The target, an aspartyl-phosphate phosphatase of the Spo0E family, poses a problem of charge. The site spans helices and a short loop, with exposed glutamates and aspartates among a few basic and nonpolar side chains. A binder that covers these groups must make up for the water it displaces.

Target sequence: MIEKLLEHAEEFENRTLSHMSTSDRVAASREVKKLILDINEVYKESKDPNLMDTMKRLTEKKKKIEKRIKGTPLV

Starting nanobody (VHH): QLQLVESGGGLVQAGGSLRLSCTASGSTYSMGWFRQGPGKEREFVASIRWSDGTTYYVDSVKGRFTISRDNAKNTLYLQMNSLKSEDTAVYYCAAATSRTRPLSDHWGKGTRVTVSS

In silico complex, binder last:
Amino acid sequence: MIEKLLEHAEEFENRTLSHMSTSDRVAASREVKKLILDINEVYKESKDPNLMDTMKRLTEKKKKIEKRIKGTPLV
Amino acid sequence: QLQLVESGGGLVQAGGSLRLSCTASGSTYSMGWFRQGPGKEREFVASIRWSDGTTYYVDSVKGRFTISRDNAKNTLYLQMNSLKSEDTAVYYCAAATSRTRPLSDHWGKGTRVTVSS
């Protein structure tokens, strides 16, 4: 359960953001939002700080993905 | 297999102090403490990220407990001051070997702390 979520998080964190189409970025943003929410459900019970840190890292990556959806230059 | 060995538990009077130790058999990303009181679920107490020393504490122990490390000995410490009866629990050392693992990934056998009134 949590192991699969954390494996997914690691995979997502390692993805490159360059050369993604707009539709790729929208799909990725939705994917990571669900992942963050699912990890948070486990965090609510455990209060394990490594889960909170993982959610923070995923949130930062989500913000970067979303900036580029609005036509901001890719860099 | 990562092994975690706790020590330092015992009987102590309310208001007193106790220091717990936990030695890891190998490298860790983070280490910390959970505790389980009588009739309660195991709860997070405190943790430290090994690389940069960042600490986390549950609110009920802030200002009373201090987590620290000795990198050379692979040893984690929990200094517990101003102990209260509600701190009575089995204290478990916990560790993660990477940032993608929960702190609760590996456990020690626990060391008992009893705070008498």

All structures and outcomes here are computed, and none is measured. Numbering is sequential along each chain, not by an antibody scheme. Each variant edits the nanobody that is best so far, called the baseline, and is compared with it.

## Variant 1

With S30→D + A96→V, predicted affinity falls sharply. Binder S30 hydrogen-bonds to target N50, which binder A96 only grazes. The variant has no reliable pose, so its contacts are unknown, but a new carboxylate near an acidic surface or crowding by valine could be responsible.

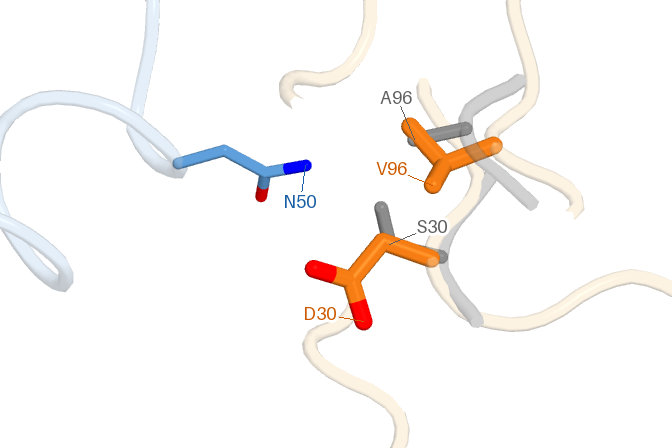
S30→D + A96→V overlaid on the baseline pose near target N50, with old side chains gray, new ones orange and target residues blue. Dashes in these pictures mark polar contacts in a single prediction; the text counts only contacts that most of the models share.

## Variant 2

S47→R + R101→E comes out far behind in the prediction. Binder S47 lightly touches target P49, while binder R101 forms a salt bridge with target E3 and a backbone hydrogen bond to target N50. No clear binding mode emerges. Charge reversal may turn attraction into repulsion, though the bulky new arginine could also interfere.

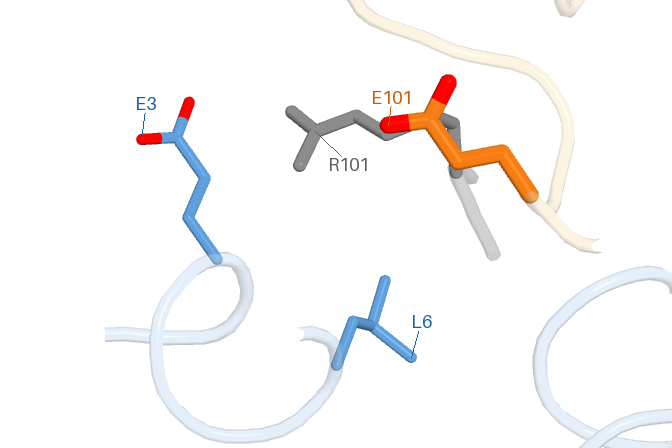
R101→E overlaid on the baseline pose, with target E3 and L6.

## Variant 3

The predicted effect of R99→S + R101→H is strongly negative. Binder R99 pairs with target E13, and also lies against target R57 despite their like charges, making a backbone hydrogen bond to it. Serine and a mostly neutral histidine probably cannot replace the arginines' salt bridges, and the variant cannot be placed with confidence.

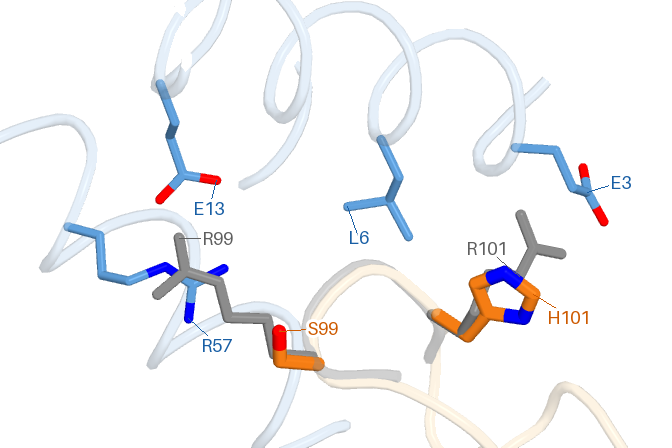
R99→S + R101→H, with target E3, L6, E13 and R57.

## Variant 4

Y56→F + R101→L is predicted to be harmful. Binder Y56 rests on target P49 and hydrogen-bonds to target D53. Phenylalanine lacks the hydroxyl, and leucine cannot pair with target E3. Either loss may matter, but the new pose is uncertain.

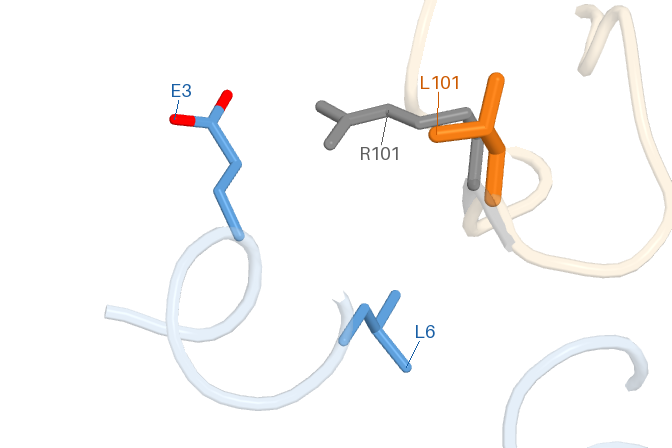
R101→L, with target E3 and L6.

## Variant 5

Predicted affinity falls steeply for R99→L + P102→N. Leucine removes the charge facing target E13, while asparagine replaces a proline resting on target L6. Proline also restricts the backbone, so the binder loop may loosen, although there is no dependable pose to confirm this.

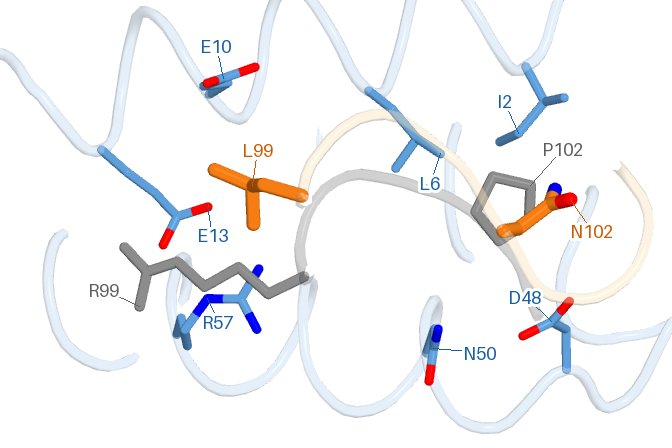
R99→L + P102→N overlaid on the baseline pose, with target residues including L6, E13 and R57.

## Variant 6

P102→N + L103→M has a large negative predicted effect. Binder L103 sits against target P49 and makes a backbone hydrogen bond to target D48. Flexible methionine, together with loss of the neighbouring proline, may hold this stretch less firmly. The binding geometry is unresolved.

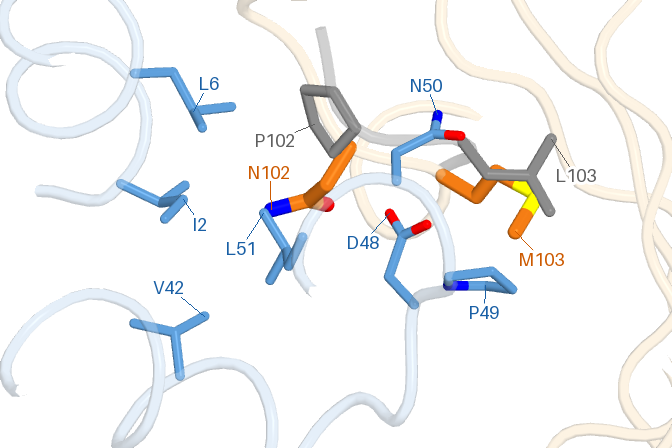
P102→N + L103→M, with target residues including L6, D48 and P49.

## Variant 7

R101→H + L103→R is predicted to be very harmful. The edits remove the partner of target E3 and put a charge where leucine meets the nonpolar ring of target P49. No convincing pose results, which suggests that positive charge cannot simply be moved along the loop.

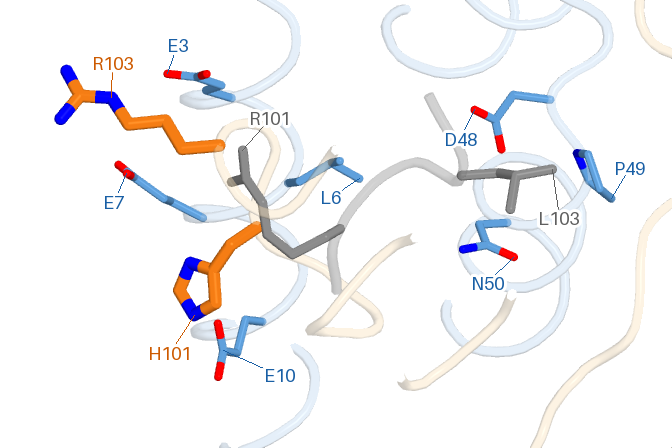
R101→H + L103→R overlaid on the baseline pose, with target residues including E3, D48 and P49.

## Variant 8

The prediction puts S47→I + R99→D far behind. Aspartate brings a negative charge to the position that pairs with target E13, and isoleucine adds bulk near target P49. Repulsion is a plausible cause, but the model finds no trustworthy placement.

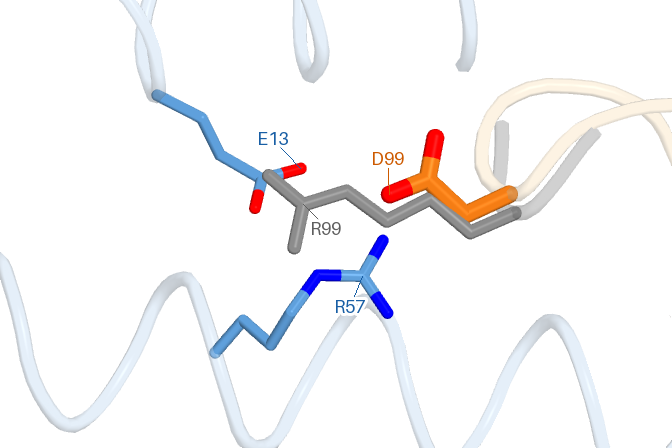
R99→D overlaid on the baseline pose, with target E13 and R57.

## Variant 9

With R99→W + S104→N, predicted affinity falls a long way. Binder S104 holds target D48 through backbone and side-chain hydrogen bonds, whose geometry may not suit the longer asparagine. Tryptophan offers no charge to target E13. The new contacts remain undetermined.

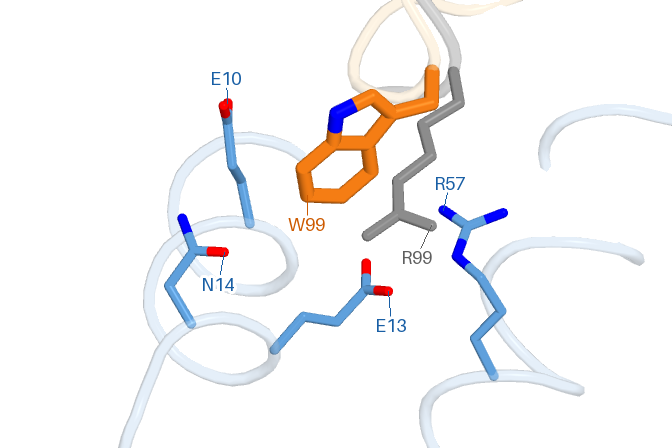
R99→W overlaid on the baseline pose, with target E10, E13, N14 and R57.

## Variant 10

The predicted effect of R99→G + L103→I is negative. Glycine removes the side chain that meets target E13 and R57, and isoleucine changes the shape presented to target P49. A more mobile loop is one possible reason for the uncertain pose.

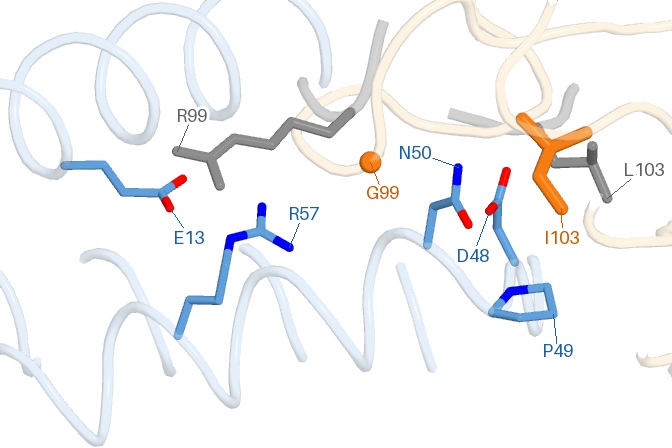
R99→G + L103→I, with target E13, D48, P49, N50 and R57.

## Variant 11

With S51→N + T100→Y, predicted affinity rises. Binder position 51 has no consistent target contact before or after. Binder T100 rests on target E10, whereas Y100 lies across both target E10 and E13, about a helical turn apart. The ring probably covers the nonpolar stems of these glutamates, making it the likelier contributor, though the edits are not separated. Both enter the baseline.

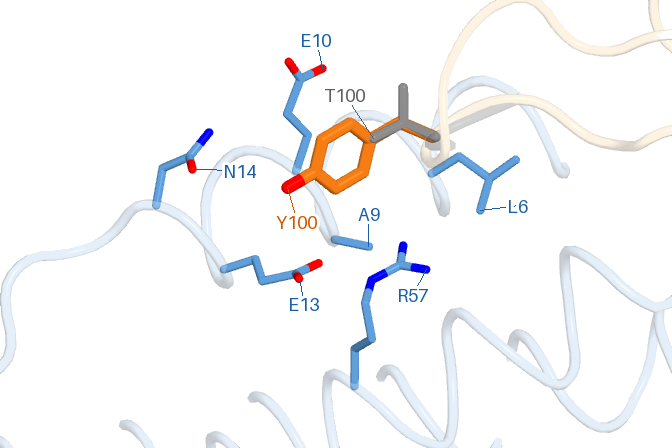
T100→Y, with target L6, A9, E10, E13, N14 and R57.

## Variant 12

S30→N + R101→K comes out ahead in the prediction. Binder N30 keeps the hydrogen bond to target N50. Binder K101 keeps its backbone bond to that residue and its positive charge, but the salt bridge to target E3 disappears, as does the backbone bond from binder R99 to target R57. These contacts do not explain the gain. Both edits are carried forward.

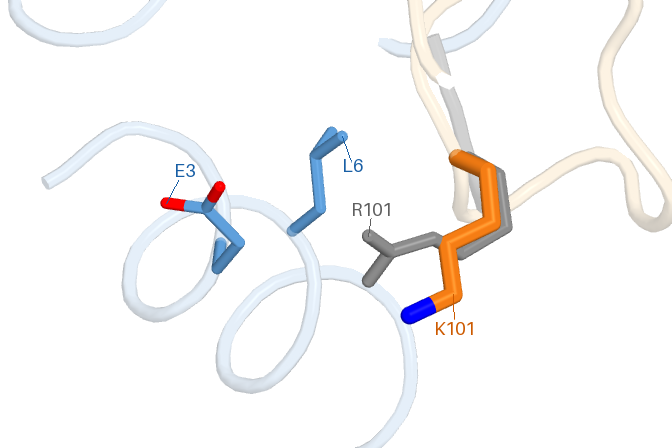
R101→K, with target E3 and L6.

## Variant 13

R99→E + L103→K is predicted to be severely harmful. In this baseline, binder R99 still lies against target R57 but no longer bridges to target E13. Glutamate could in principle pair with that arginine, yet no reliable pose appears. Nearby target acids may repel it, or lysine may be a poor substitute for leucine on target P49.

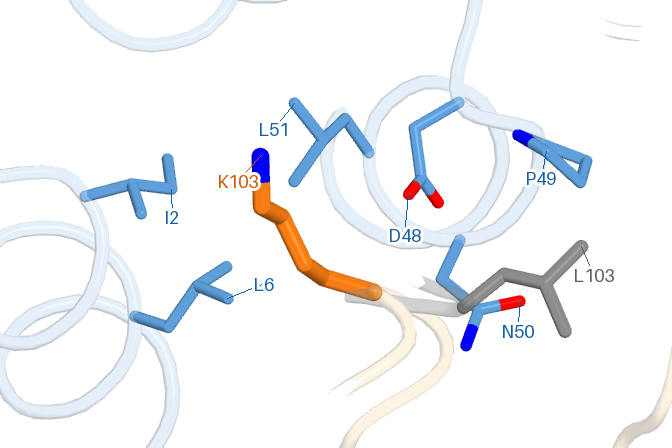
L103→K overlaid on the baseline pose, with target residues including D48, P49 and N50.

## Variant 14

Predicted affinity falls sharply with Y29→T + Y100→H. Binder Y100 now hydrogen-bonds to target E13 as well as covering target E10 and E13, and the smaller histidine keeps only the E10 contact. Threonine loses a glancing contact with target N50. Binder R99 regains its backbone bond to target R57, apparently without making up for these losses.

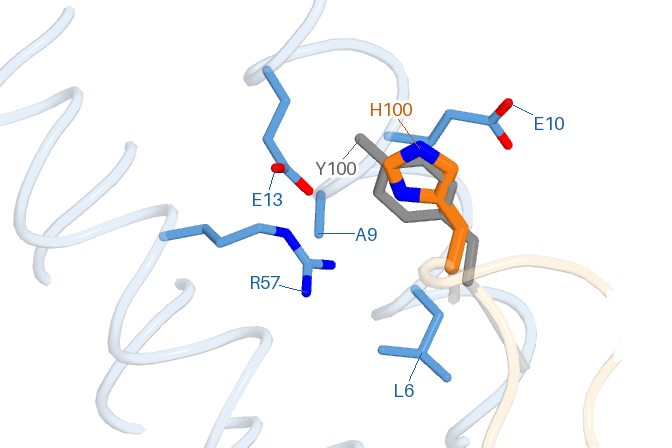
Y100→H, with target L6, A9, E10, E13 and R57.

## Variant 15

R99→G + L103→I, repeated on the current baseline, comes out far behind in the prediction. Glycine cannot supply arginine's packing against target R57, and isoleucine branches closer to the backbone that bonds to target D48. The pose is again uncertain, so the accepted edits do not appear to make this pair tolerable.

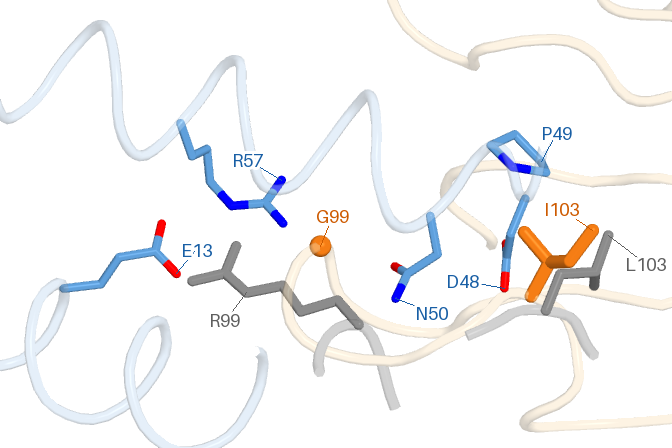
R99→G + L103→I, with target E13, D48, P49, N50 and R57.

## Variant 16

For Y56→F + L103→I, the predicted effect is strongly negative. Binder I103 keeps the backbone bond to target D48 and the contact with target P49, and adds packing on D48. Binder F56, however, only brushes target D53 where tyrosine makes a hydrogen bond, and binder F44 loses contact with target K47. The missing hydroxyl is the likelier cause, though isoleucine may contribute.

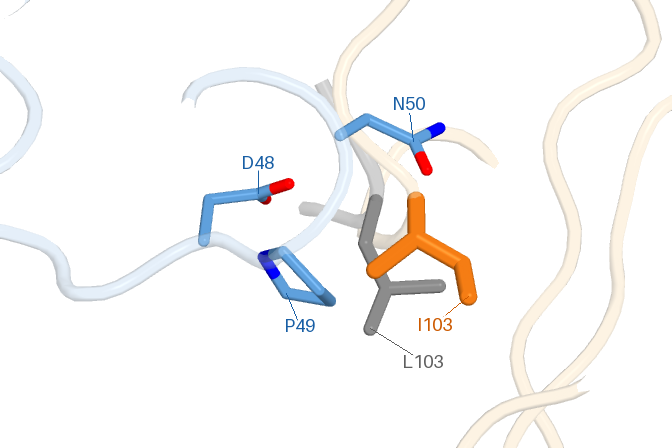
L103→I, with target D48, P49 and N50.

## Variant 17

R49→N + S104→W is predicted to be very harmful. Binder R49 forms a salt bridge with target D53, which short, neutral asparagine cannot reproduce. Tryptophan puts a large ring where a small hydroxyl bonds to target D48. Both aspartates probably lose partners, though the variant has no credible pose.

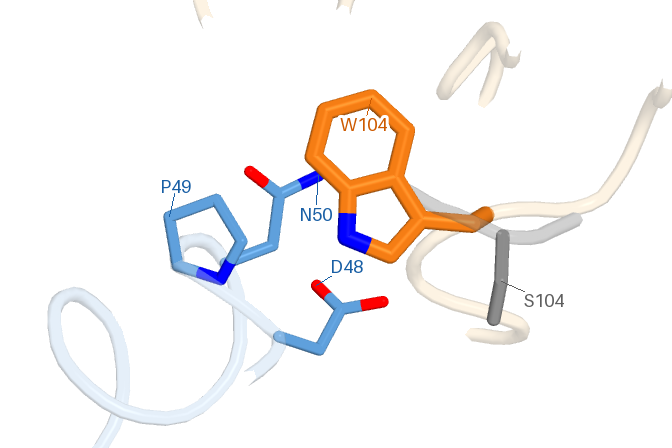
S104→W overlaid on the baseline pose, with target D48, P49 and N50.

## Variant 18

N30→S + Y100→T restores two starting residues, and predicted affinity falls steeply. Serine still hydrogen-bonds to target N50. Threonine keeps target E10 but gives up both the packing and the hydrogen bond on target E13. This supports a role for tyrosine's reach, without isolating it.

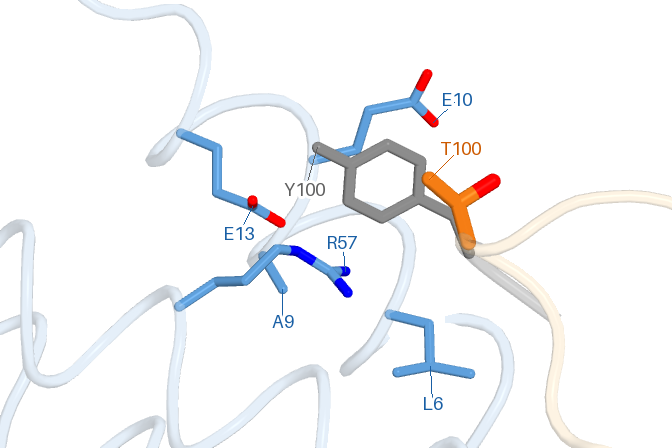
Y100→T, with target L6, A9, E10, E13 and R57.

## Variant 19

Y29→L + P102→A lands far behind in the prediction. Leucine loses the faint contact with target N50, while alanine, like proline in this baseline, only skims target L6, D48 and N50. The larger changes lie elsewhere: binder Y56 loses its bond to target D53, binder L103 its packing on target P49, and binder S104 its backbone bond to target D48. Binder Y100 gains contact with target A9. One or both replaced residues may therefore help to position the binding loops.

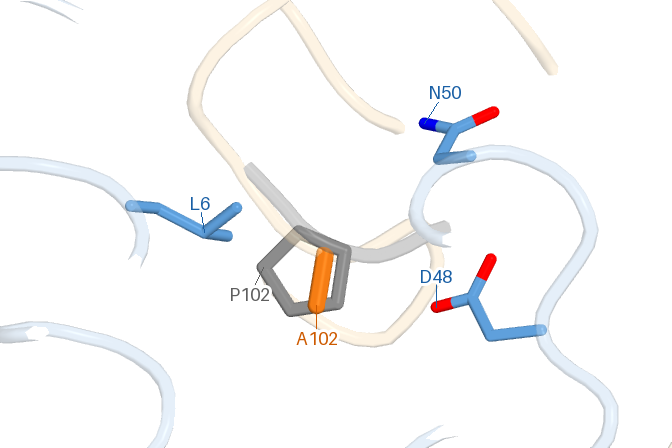
P102→A, with target L6, D48 and N50.

## The resulting design

Variant 12 is the best overall, carrying S30→N + S51→N + T100→Y + R101→K. It comes out far ahead of the start in the prediction, with moderate confidence in the modelled interface.

Final sequence: QLQLVESGGGLVQAGGSLRLSCTASGSTYNMGWFRQGPGKEREFVASIRWNDGTTYYVDSVKGRFTISRDNAKNTLYLQMNSLKSEDTAVYYCAAATSRYKPLSDHWGKGTRVTVSS

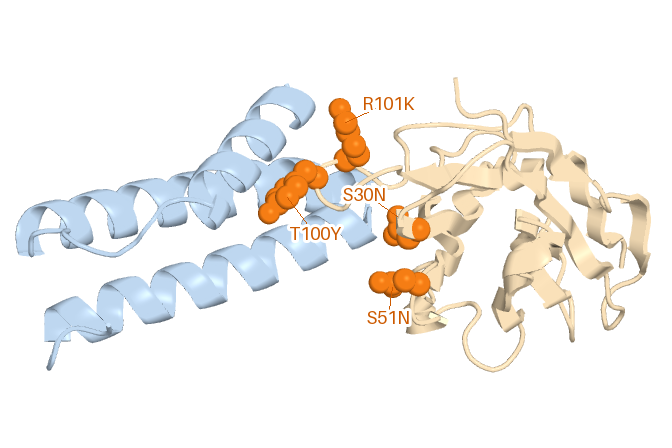
The final complex, with the target pale blue, the binder pale orange and the side chains that differ from the start as orange spheres.

## What this target wants

Because the edits come in pairs, preferences at single positions are inferences. On the target's acidic helix, the predictions favor tyrosine at binder position 100, spanning target E10 and E13 and hydrogen-bonding to the latter. They favor positive side chains on either side, with arginine at 99 and lysine at 101, although neither makes a salt bridge in the final model.

Around the target loop and the helix after it, they favor binder R49 and Y56 as the charged and hydroxyl-bearing partners of target D53. Nonpolar binder F44 and L103 cover target P49, the L103 backbone and small, polar S104 hold target D48, and binder N30 and K101 hydrogen-bond to target N50. Binder Y29 and P102 seem worth keeping despite their light contacts.

The predictions disfavor variants with acids at binder positions 30, 99 or 101, a charge at 103, added bulk at 104, a smaller side chain at 100, or no hydroxyl at 56.